A lone phenylalanine, the only aromatic residue in the site, sits among glutamates and aliphatic side chains on the surface of gamma-glutamylcyclotransferase from Persicimonas caeni. Here an 80-residue minibinder is modified against that surface, each round starting from the running best. All structures and outcomes come from computation, and none from experiment.

Target sequence: MTVRTEQMTRLFVYGTLRPSESRWPAIEEFVARAEPAKLEGFRMHALPEGYPAIEPGQGEVIGTLLHLEPALVVAALAKADQIEGYIEGSPDSLYERVVVDVGGADAYTYVYHPNRRDHLHTRGRLIESGDWLNRG

Starting binder: GKDGVTFRVMVNKRPKSSDEENLDIIIFDMNEGRTVAERTIPVLASLSPEQKRYSVLLIARKFAEKHGYKNVKYIIEFLN

Here is the predicted structure of the unmutated complex.
Amino acid sequence: MTVRTEQMTRLFVYGTLRPSESRWPAIEEFVARAEPAKLEGFRMHALPEGYPAIEPGQGEVIGTLLHLEPALVVAALAKADQIEGYIEGSPDSLYERVVVDVGGADAYTYVYHPNRRDHLHTRGRLIESGDWLNRG
Amino acid sequence: GKDGVTFRVMVNKRPKSSDEENLDIIIFDMNEGRTVAERTIPVLASLSPEQKRYSVLLIARKFAEKHGYKNVKYIIEFLN
């Protein structure tokens, strides 16, 4: 049995995990390279807690596609999950890690957990630019 | 100094789940005689010994880069 190099190694980030943002230092060591990217079919809100969240909807999200070191992908996702408050199978997760299409390539990203929809819509502010770094 | 340093990178492998194991990593600065980092990372248990060694090397190299170490030599030692 051989370990395959085809494991999903792409992570789309749009908020505090973007390069030069507050949480970037926690995952930078796992990243081989980063490039600008957009995620279609999602919209972004700023939450009063001081970070963004996305959900399916009309719009596009501006972000960064991270290409993770293949040998470190498990460590990278474990750290990102911790930061985003994702616990597999838990209805109490803050965000859910899902697979999305980013420019024709599959990537992981973190969407706001569906059980928190009311918080997002009642306390969130729509970021019309779709860009956390241009949130007005 | 942080130039021409030798890191002894000691690793203990510890089971985490059926598919994963933890690598407990200690980075020891042999020139100054002190531990400069301790951390744990999960990896796929199915990685070959060479791949696990490479994972550790990447972690140690990124640590060295982030903290301003230059011209570093790495001695990687799995304790189990």

The target offers Glu28, Glu29 and Phe30 on one helical stretch, Glu69, Ala71 and Leu72 in a loop, and Val74 and Ala75 on the following helix. The binder faces them with its first helix and the second and third strands of its sheet. Every swap is in the binder.

Round 1 tries N12R, at a first-strand asparagine with no steady target contact. Predicted binding is essentially unchanged. Arg12 also finds no partner, and binder Ile59 loses touch with target Phe30 at no evident cost. The starting design remains the running best.

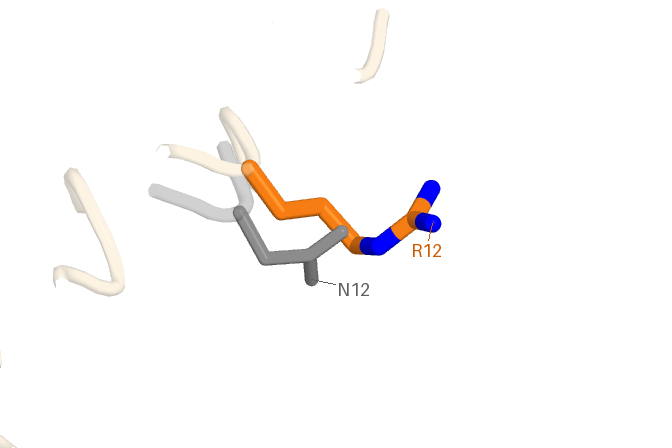
N12R, with no target residue near enough to draw; close-ups show old side chains in gray, new ones in orange and target residues in blue. These views use one predicted model apiece and draw its polar contacts as dashes; the description keeps to bonds found in a majority of the models.

Round 2 makes E20Y/S55A/L58I. Glu20, on the second strand, lies against target Val74. In the helix, Ser55 hydrogen-bonds to the backbone of target Ala71, and Leu58 meets target Glu69 and Leu72. This variant is expected to be a much stronger binder and becomes the running best. Tyr20 and Ile58 keep their predecessors' partners, while Ala55 trades the hydrogen bond for contact with target Leu72. Binder Leu47 gains target Ala71, although Ile41 loses target Ala75. Less polar side chains plausibly suit this greasy patch, but the three swaps share the credit.

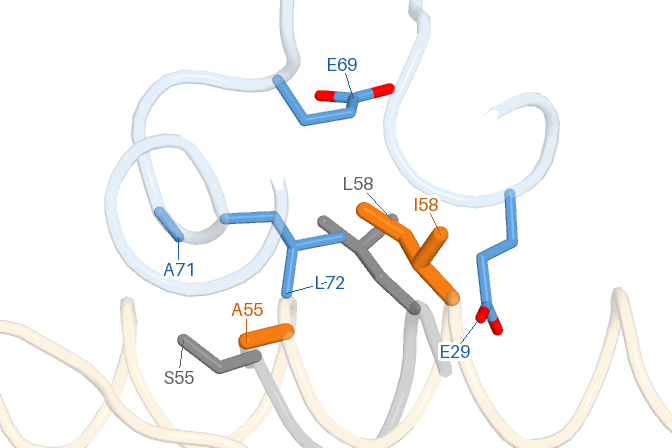
L58I and S55A with target Glu29, Glu69, Ala71 and Leu72.

Round 3 combines P42L/K52L/Y54E. Pro42, on the third strand, rests on target Val74 and Ala75 and shares a backbone hydrogen bond with the latter. The two helix residues have no steady partners. A weaker binder is expected. Leu42 keeps the bond and Val74 but stops packing against Ala75, Leu52 and Glu54 engage nothing, and binder Leu47 leaves target Ala71. Proline's compact ring may fit here better.

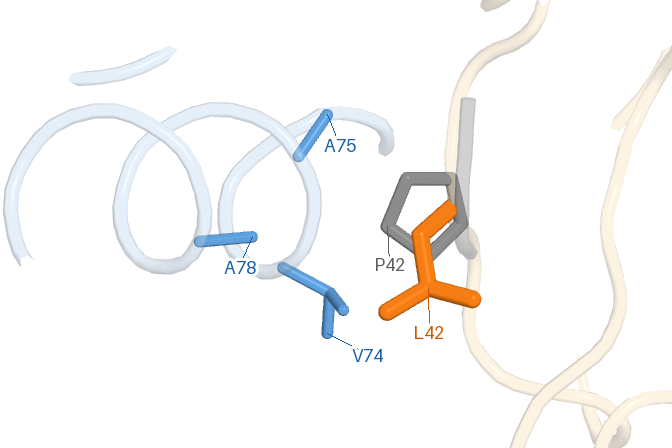
P42L with target Val74, Ala75 and Ala78.

Round 4 tests P42L/L44P, changing two third-strand residues that both cover target Val74. The result is expected to bind much more weakly. The binder shifts: Leu42 reaches target Ala78 and Pro44 keeps Val74, while Lys62 bonds to the backbone of target Val31 and Lys66 pairs with target Glu28. These gains apparently fail to offset Leu47 and Ala55 leaving target Ala71 and Leu72.

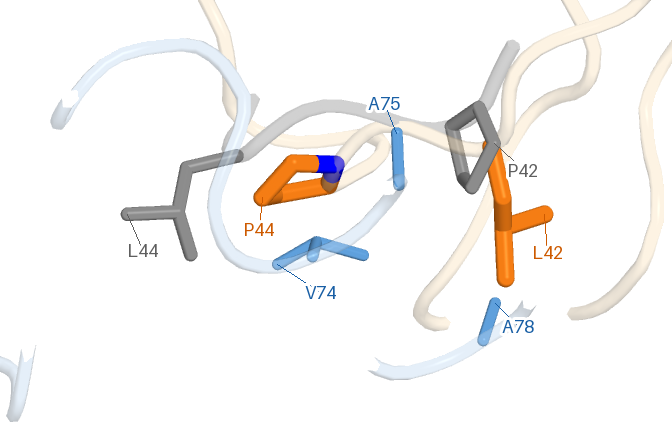
P42L and L44P with target Val74, Ala75 and Ala78.

In round 5, P42I/L44F replaces the same pair over target Val74. Expected binding weakens. Phe44 spreads onto target Gln7 and Val73, but Ile42 gives up packing on target Ala75, and Ile59 loses target Phe30. A wider footprint need not mean a better fit.

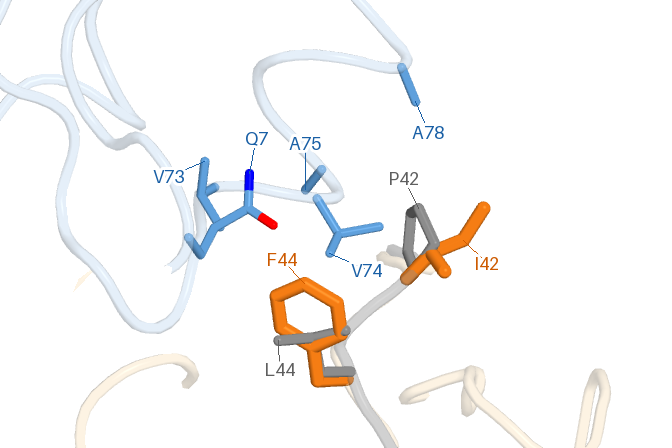
L44F and P42I with target Gln7, Val73, Val74, Ala75 and Ala78.

Round 6 applies A55S alone, to the alanine touching target Leu72. It is expected to give a far weaker binder. The hydrogen bond to target Ala71 returns, and Ile41 and Lys62 gain contacts, but Leu47 loses Ala71. The hydroxyl may cost more to strip of water than its bond repays. This reversal suggests that alanine supplied an important part of the gain in round 2.

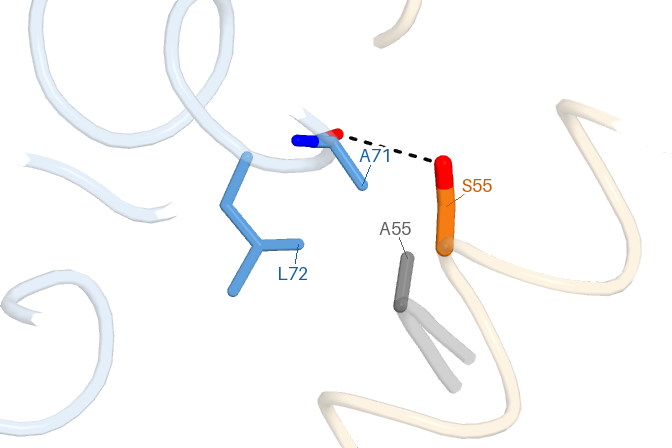
A55S with target Ala71 and Leu72.

Round 7 introduces R39Y/L47W. Arg39, on the third strand, forms a salt bridge with target Glu29, and Leu47 touches target Ala71 from a loop. The prediction is for weaker binding. Tyr39 merely leans on Glu29, and Trp47 spans target Ala71 and Val74. In a shifted pose, Leu44 loses Val74 and Ala55 moves from target Leu72 to Ala71. Either the missing charge or the bulky indole could be responsible.

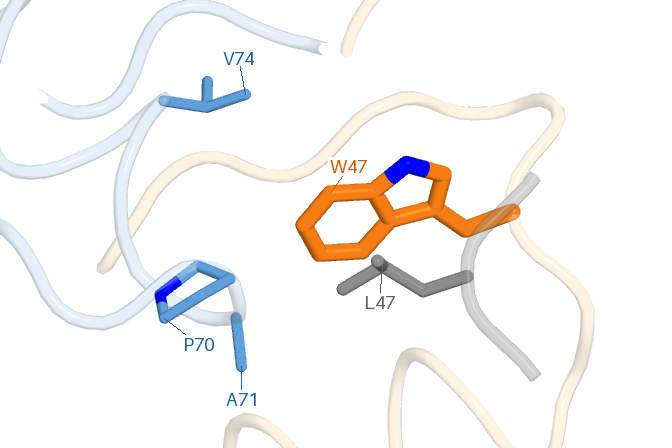
L47W with target Pro70, Ala71 and Val74.

Round 8 brings P42S/A55G, at the proline on target Val74 and Ala75 and the alanine on target Leu72. This design is expected to be a weaker binder. Ser42 retains only the backbone bond, and Gly55 just grazes target Ala71 and Leu72. Both swaps remove nonpolar surface, and glycine may also loosen the helix.

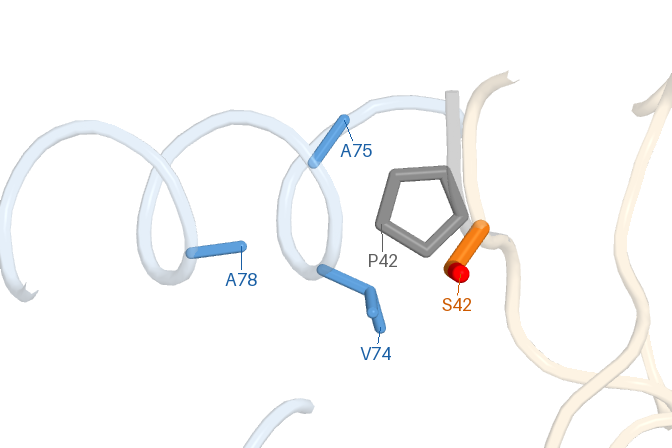
P42S with target Val74, Ala75 and Ala78.

Round 9 joins P42L/L44P/Y54E, altering the pair over target Val74 and the unengaged Tyr54. Expected binding is about level with the running best, which stays. The pose shifts, and Leu47 and Ala55 lose their partners as in round 4, while Ile41 gains target Ala75 and Lys62 gains target Val31 and Glu69. Only Y54E separates this variant from that much poorer one, so it seems to help, though Glu54 has no steady contact to explain why.

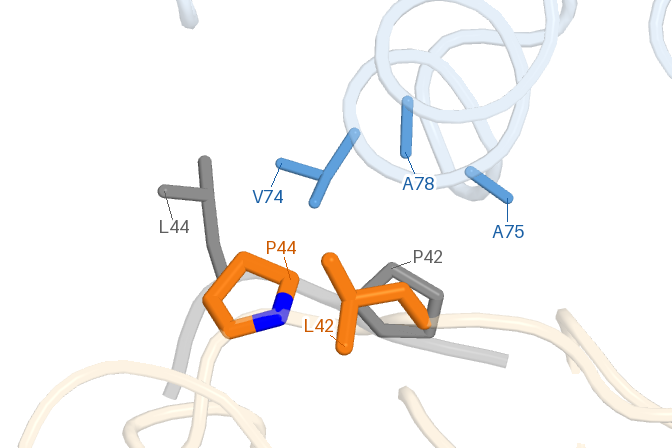
P42L and L44P with target Val74, Ala75 and Ala78.

Round 10 makes L47N/A55E/K62D, where the old residues touch target Ala71, Leu72 and Glu29 respectively. A much weaker binder is expected, and no reliable placement emerges. Plausibly the polar replacements spoil the nonpolar patch, while Asp62 is repelled by the target's glutamates.

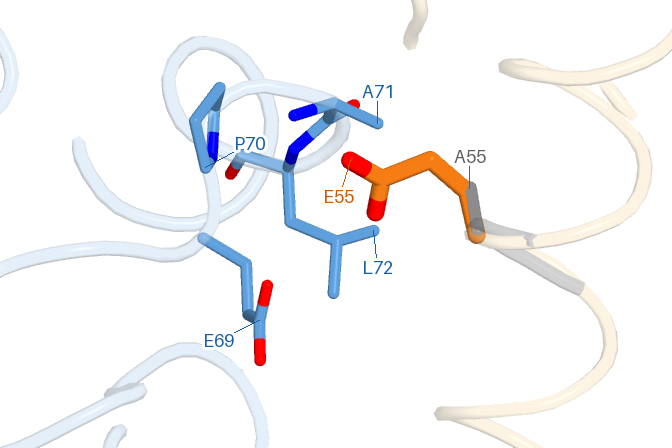
A55E, with the variant overlaid on the earlier design's pose, beside target Glu69, Pro70, Ala71 and Leu72.

Round 11 pairs P42M/Q51T. Pro42 covers target Val74 and Ala75, and Gln51, in the helix, only brushes target Ala71. Predicted binding falls sharply. Thr51 settles against Ala71 as Leu47 leaves it, and Met42 keeps the backbone bond but packs only against Val74. The threonine may be a poor substitute for the leucine's contact, though neither swap is isolated.

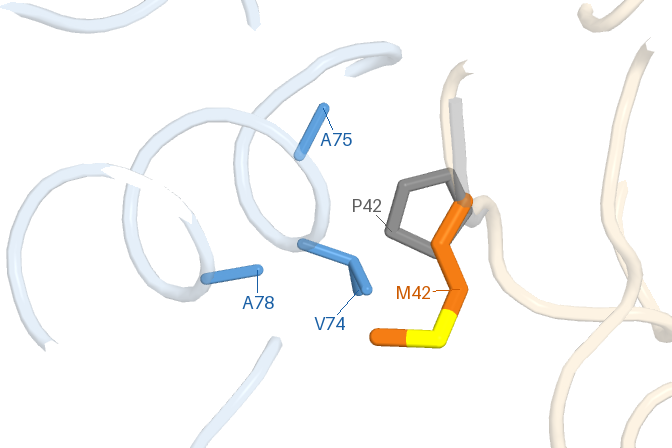
P42M with target Val74, Ala75 and Ala78.

Round 12 tries P42L/Y54E, at the proline on target Val74 and Ala75 and the tyrosine without a steady partner. The variant is expected to be weaker. As in round 3, Leu42 stops packing on Ala75 and Leu47 loses target Ala71, so that earlier setback did not require K52L. Given round 9, Leu42 is the likelier liability.

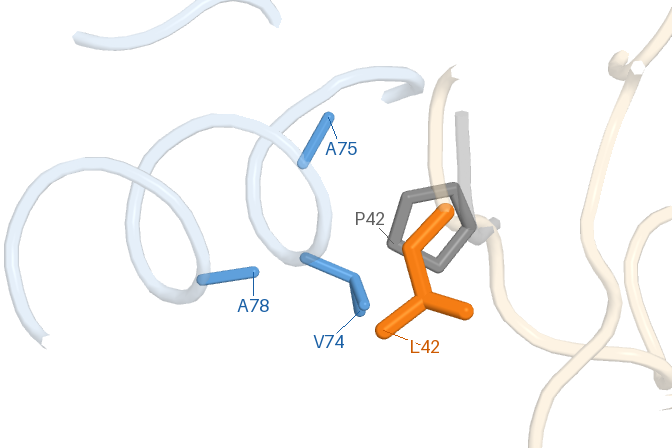
P42L with target Val74, Ala75 and Ala78.

Round 13 changes two loop residues with M30L/L47F. Binder Met30 has no steady contact, and Leu47 rests on target Ala71. A stronger binder is expected, and it becomes the running best. Phe47 keeps Ala71, while Leu30 stays unengaged. Ile41 regains target Ala75, Lys62 bonds to the backbone of target Val31, and Lys66 pairs with target Glu28, though Ala55 eases away from target Leu72. The flat ring may seat the binder better, but an indirect effect of Leu30 cannot be excluded.

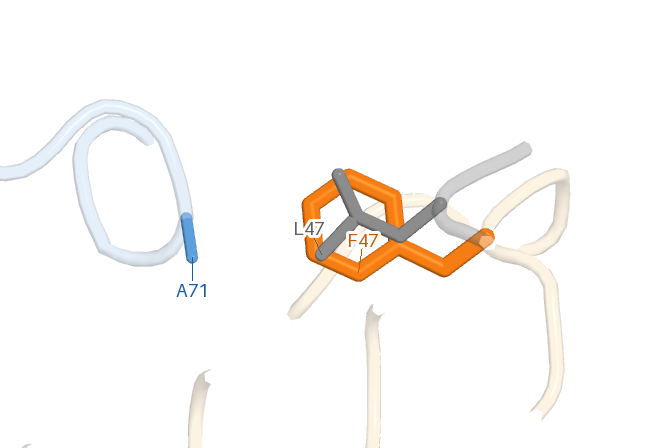
L47F with target Ala71.

Round 14 tests F47W/A55S/I59V. Phe47 lies on target Ala71, Ala55 now skims target Ala71 and Leu72, and Ile59, in the helix, contacts target Glu29, Phe30 and Leu72. Expected binding declines. Trp47 adds target Val73 and Val74, and Ser55 bonds to Ala71, but Val59 retains only Leu72, and the Lys66 salt bridge goes. The shorter valine and the serine are both plausible causes.

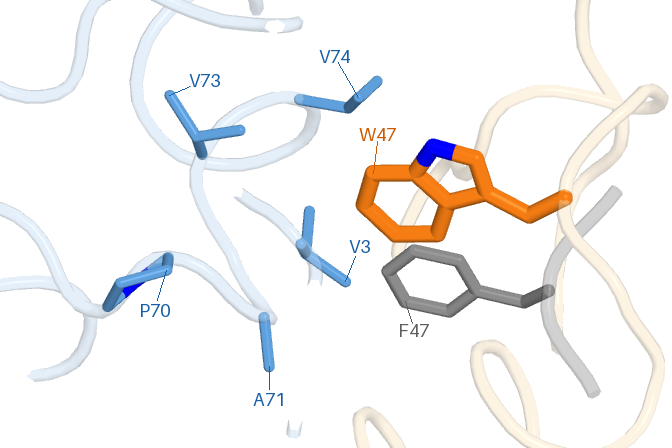
F47W with target Val3, Pro70, Ala71, Val73 and Val74.

Round 15 applies R39H/P42V/K62Y. Arg39 pairs with target Glu29, Pro42 covers target Val74 and Ala75, and Lys62 touches Glu29 and bonds to target Val31. This is expected to be a far weaker binder, with no trustworthy pose. Removing two positive charges beside the acidic patch probably hurts, and losing the proline may add to it.

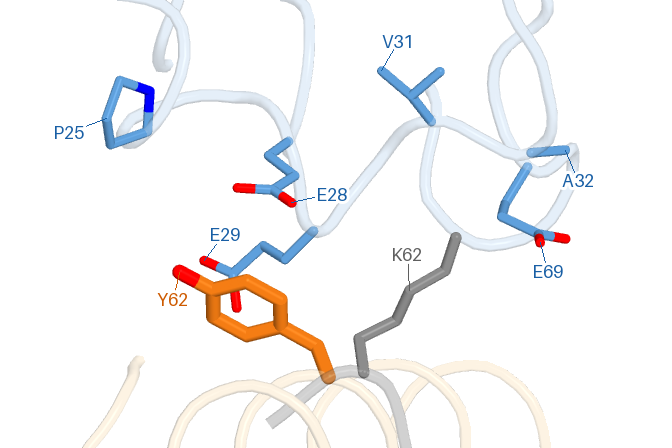
K62Y, with the variant overlaid on the earlier design's pose, beside target Pro25, Glu28, Glu29, Val31, Ala32 and Glu69.

Round 16 combines S46F/I59S, replacing an unengaged loop serine and the isoleucine on target Glu29, Phe30 and Leu72. Binding is predicted to be much weaker, and the binder cannot be placed with confidence. A small polar residue at 59 probably leaves that hydrophobic surface uncovered, although Phe46 could also interfere.

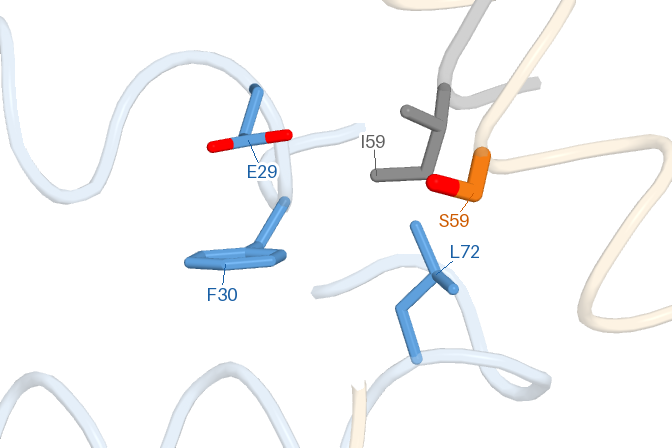
I59S with target Glu29, Phe30 and Leu72.

Round 17 makes G1N/S46G/F47N. Of these loop residues, only Phe47 has a steady partner, target Ala71. Again the expectation is a much weaker binder. None of the new residues holds the target, Ile59 loses target Glu29 and Phe30, and Lys66 parts from target Glu28. Loss of the ring is the simplest explanation, perhaps compounded by a floppier loop.

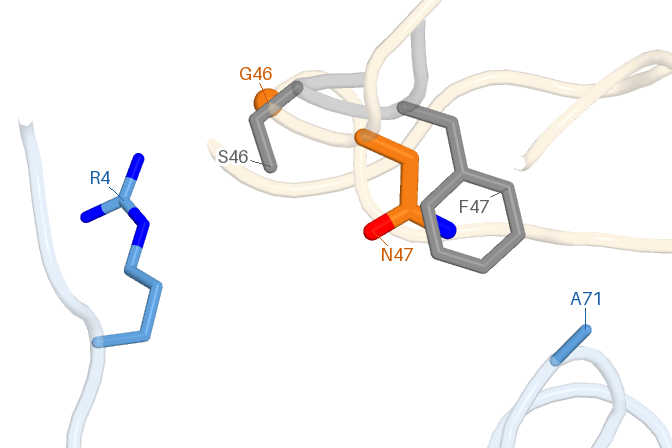
F47N and S46G with target Arg4 and Ala71.

Round 18 uses Y54E alone, at a helix tyrosine that now brushes target Ala71. The variant is expected to be a stronger binder and becomes the running best. Glu54 rests against Ala71, presumably through its methylene groups, and forms no salt bridge. The gain agrees with round 9, but this modest contact does not fully explain it.

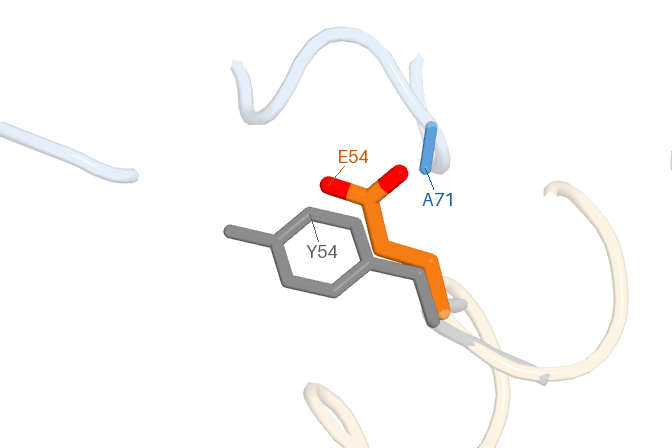
Y54E with target Ala71.

The best design overall carries E20Y/M30L/L47F/Y54E/S55A/L58I. It has a confidently modelled interface and is expected to be a much stronger binder than the start.

Final binder: GKDGVTFRVMVNKRPKSSDYENLDIIIFDLNEGRTVAERTIPVLASFSPEQKREAVLIIARKFAEKHGYKNVKYIIEFLN

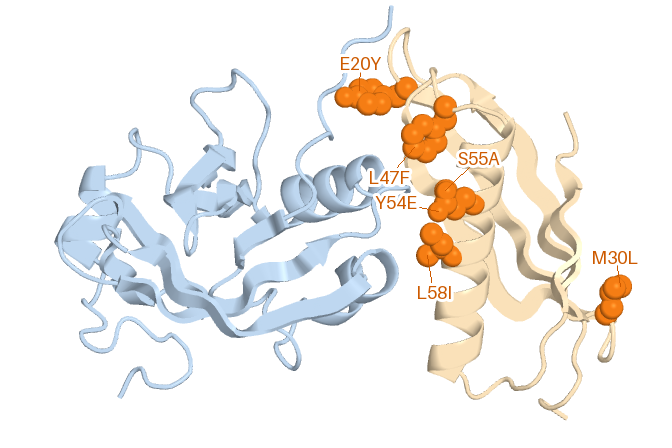
The whole final complex, with the target pale blue, the binder pale orange and side chains that differ from the start as orange spheres.

Against this target, the predictions favor well-fitted nonpolar contacts bordered by positive charge. Binder Tyr20, Ile41, Pro42 and Leu44 cover target Val74 and Ala75, and no variant replacing the proline improves on it. Target Ala71 is best served by phenylalanine at binder position 47 and glutamate at 54, with a small nonpolar alanine at 55. Binder Ile58 and Ile59 cover target Leu72, with Ile59 also reaching Phe30. At the acidic edge, binder Arg39, Lys62 and Lys66 form salt bridges with target Glu29, Glu69 and Glu28 respectively.

The clearest thing to avoid is serine at binder position 55, despite its hydrogen bond. On the less direct evidence of combined swaps, the predictions also disfavor asparagine or tryptophan at 47, smaller side chains at 59, and loss of the positive charges at 39 and 62.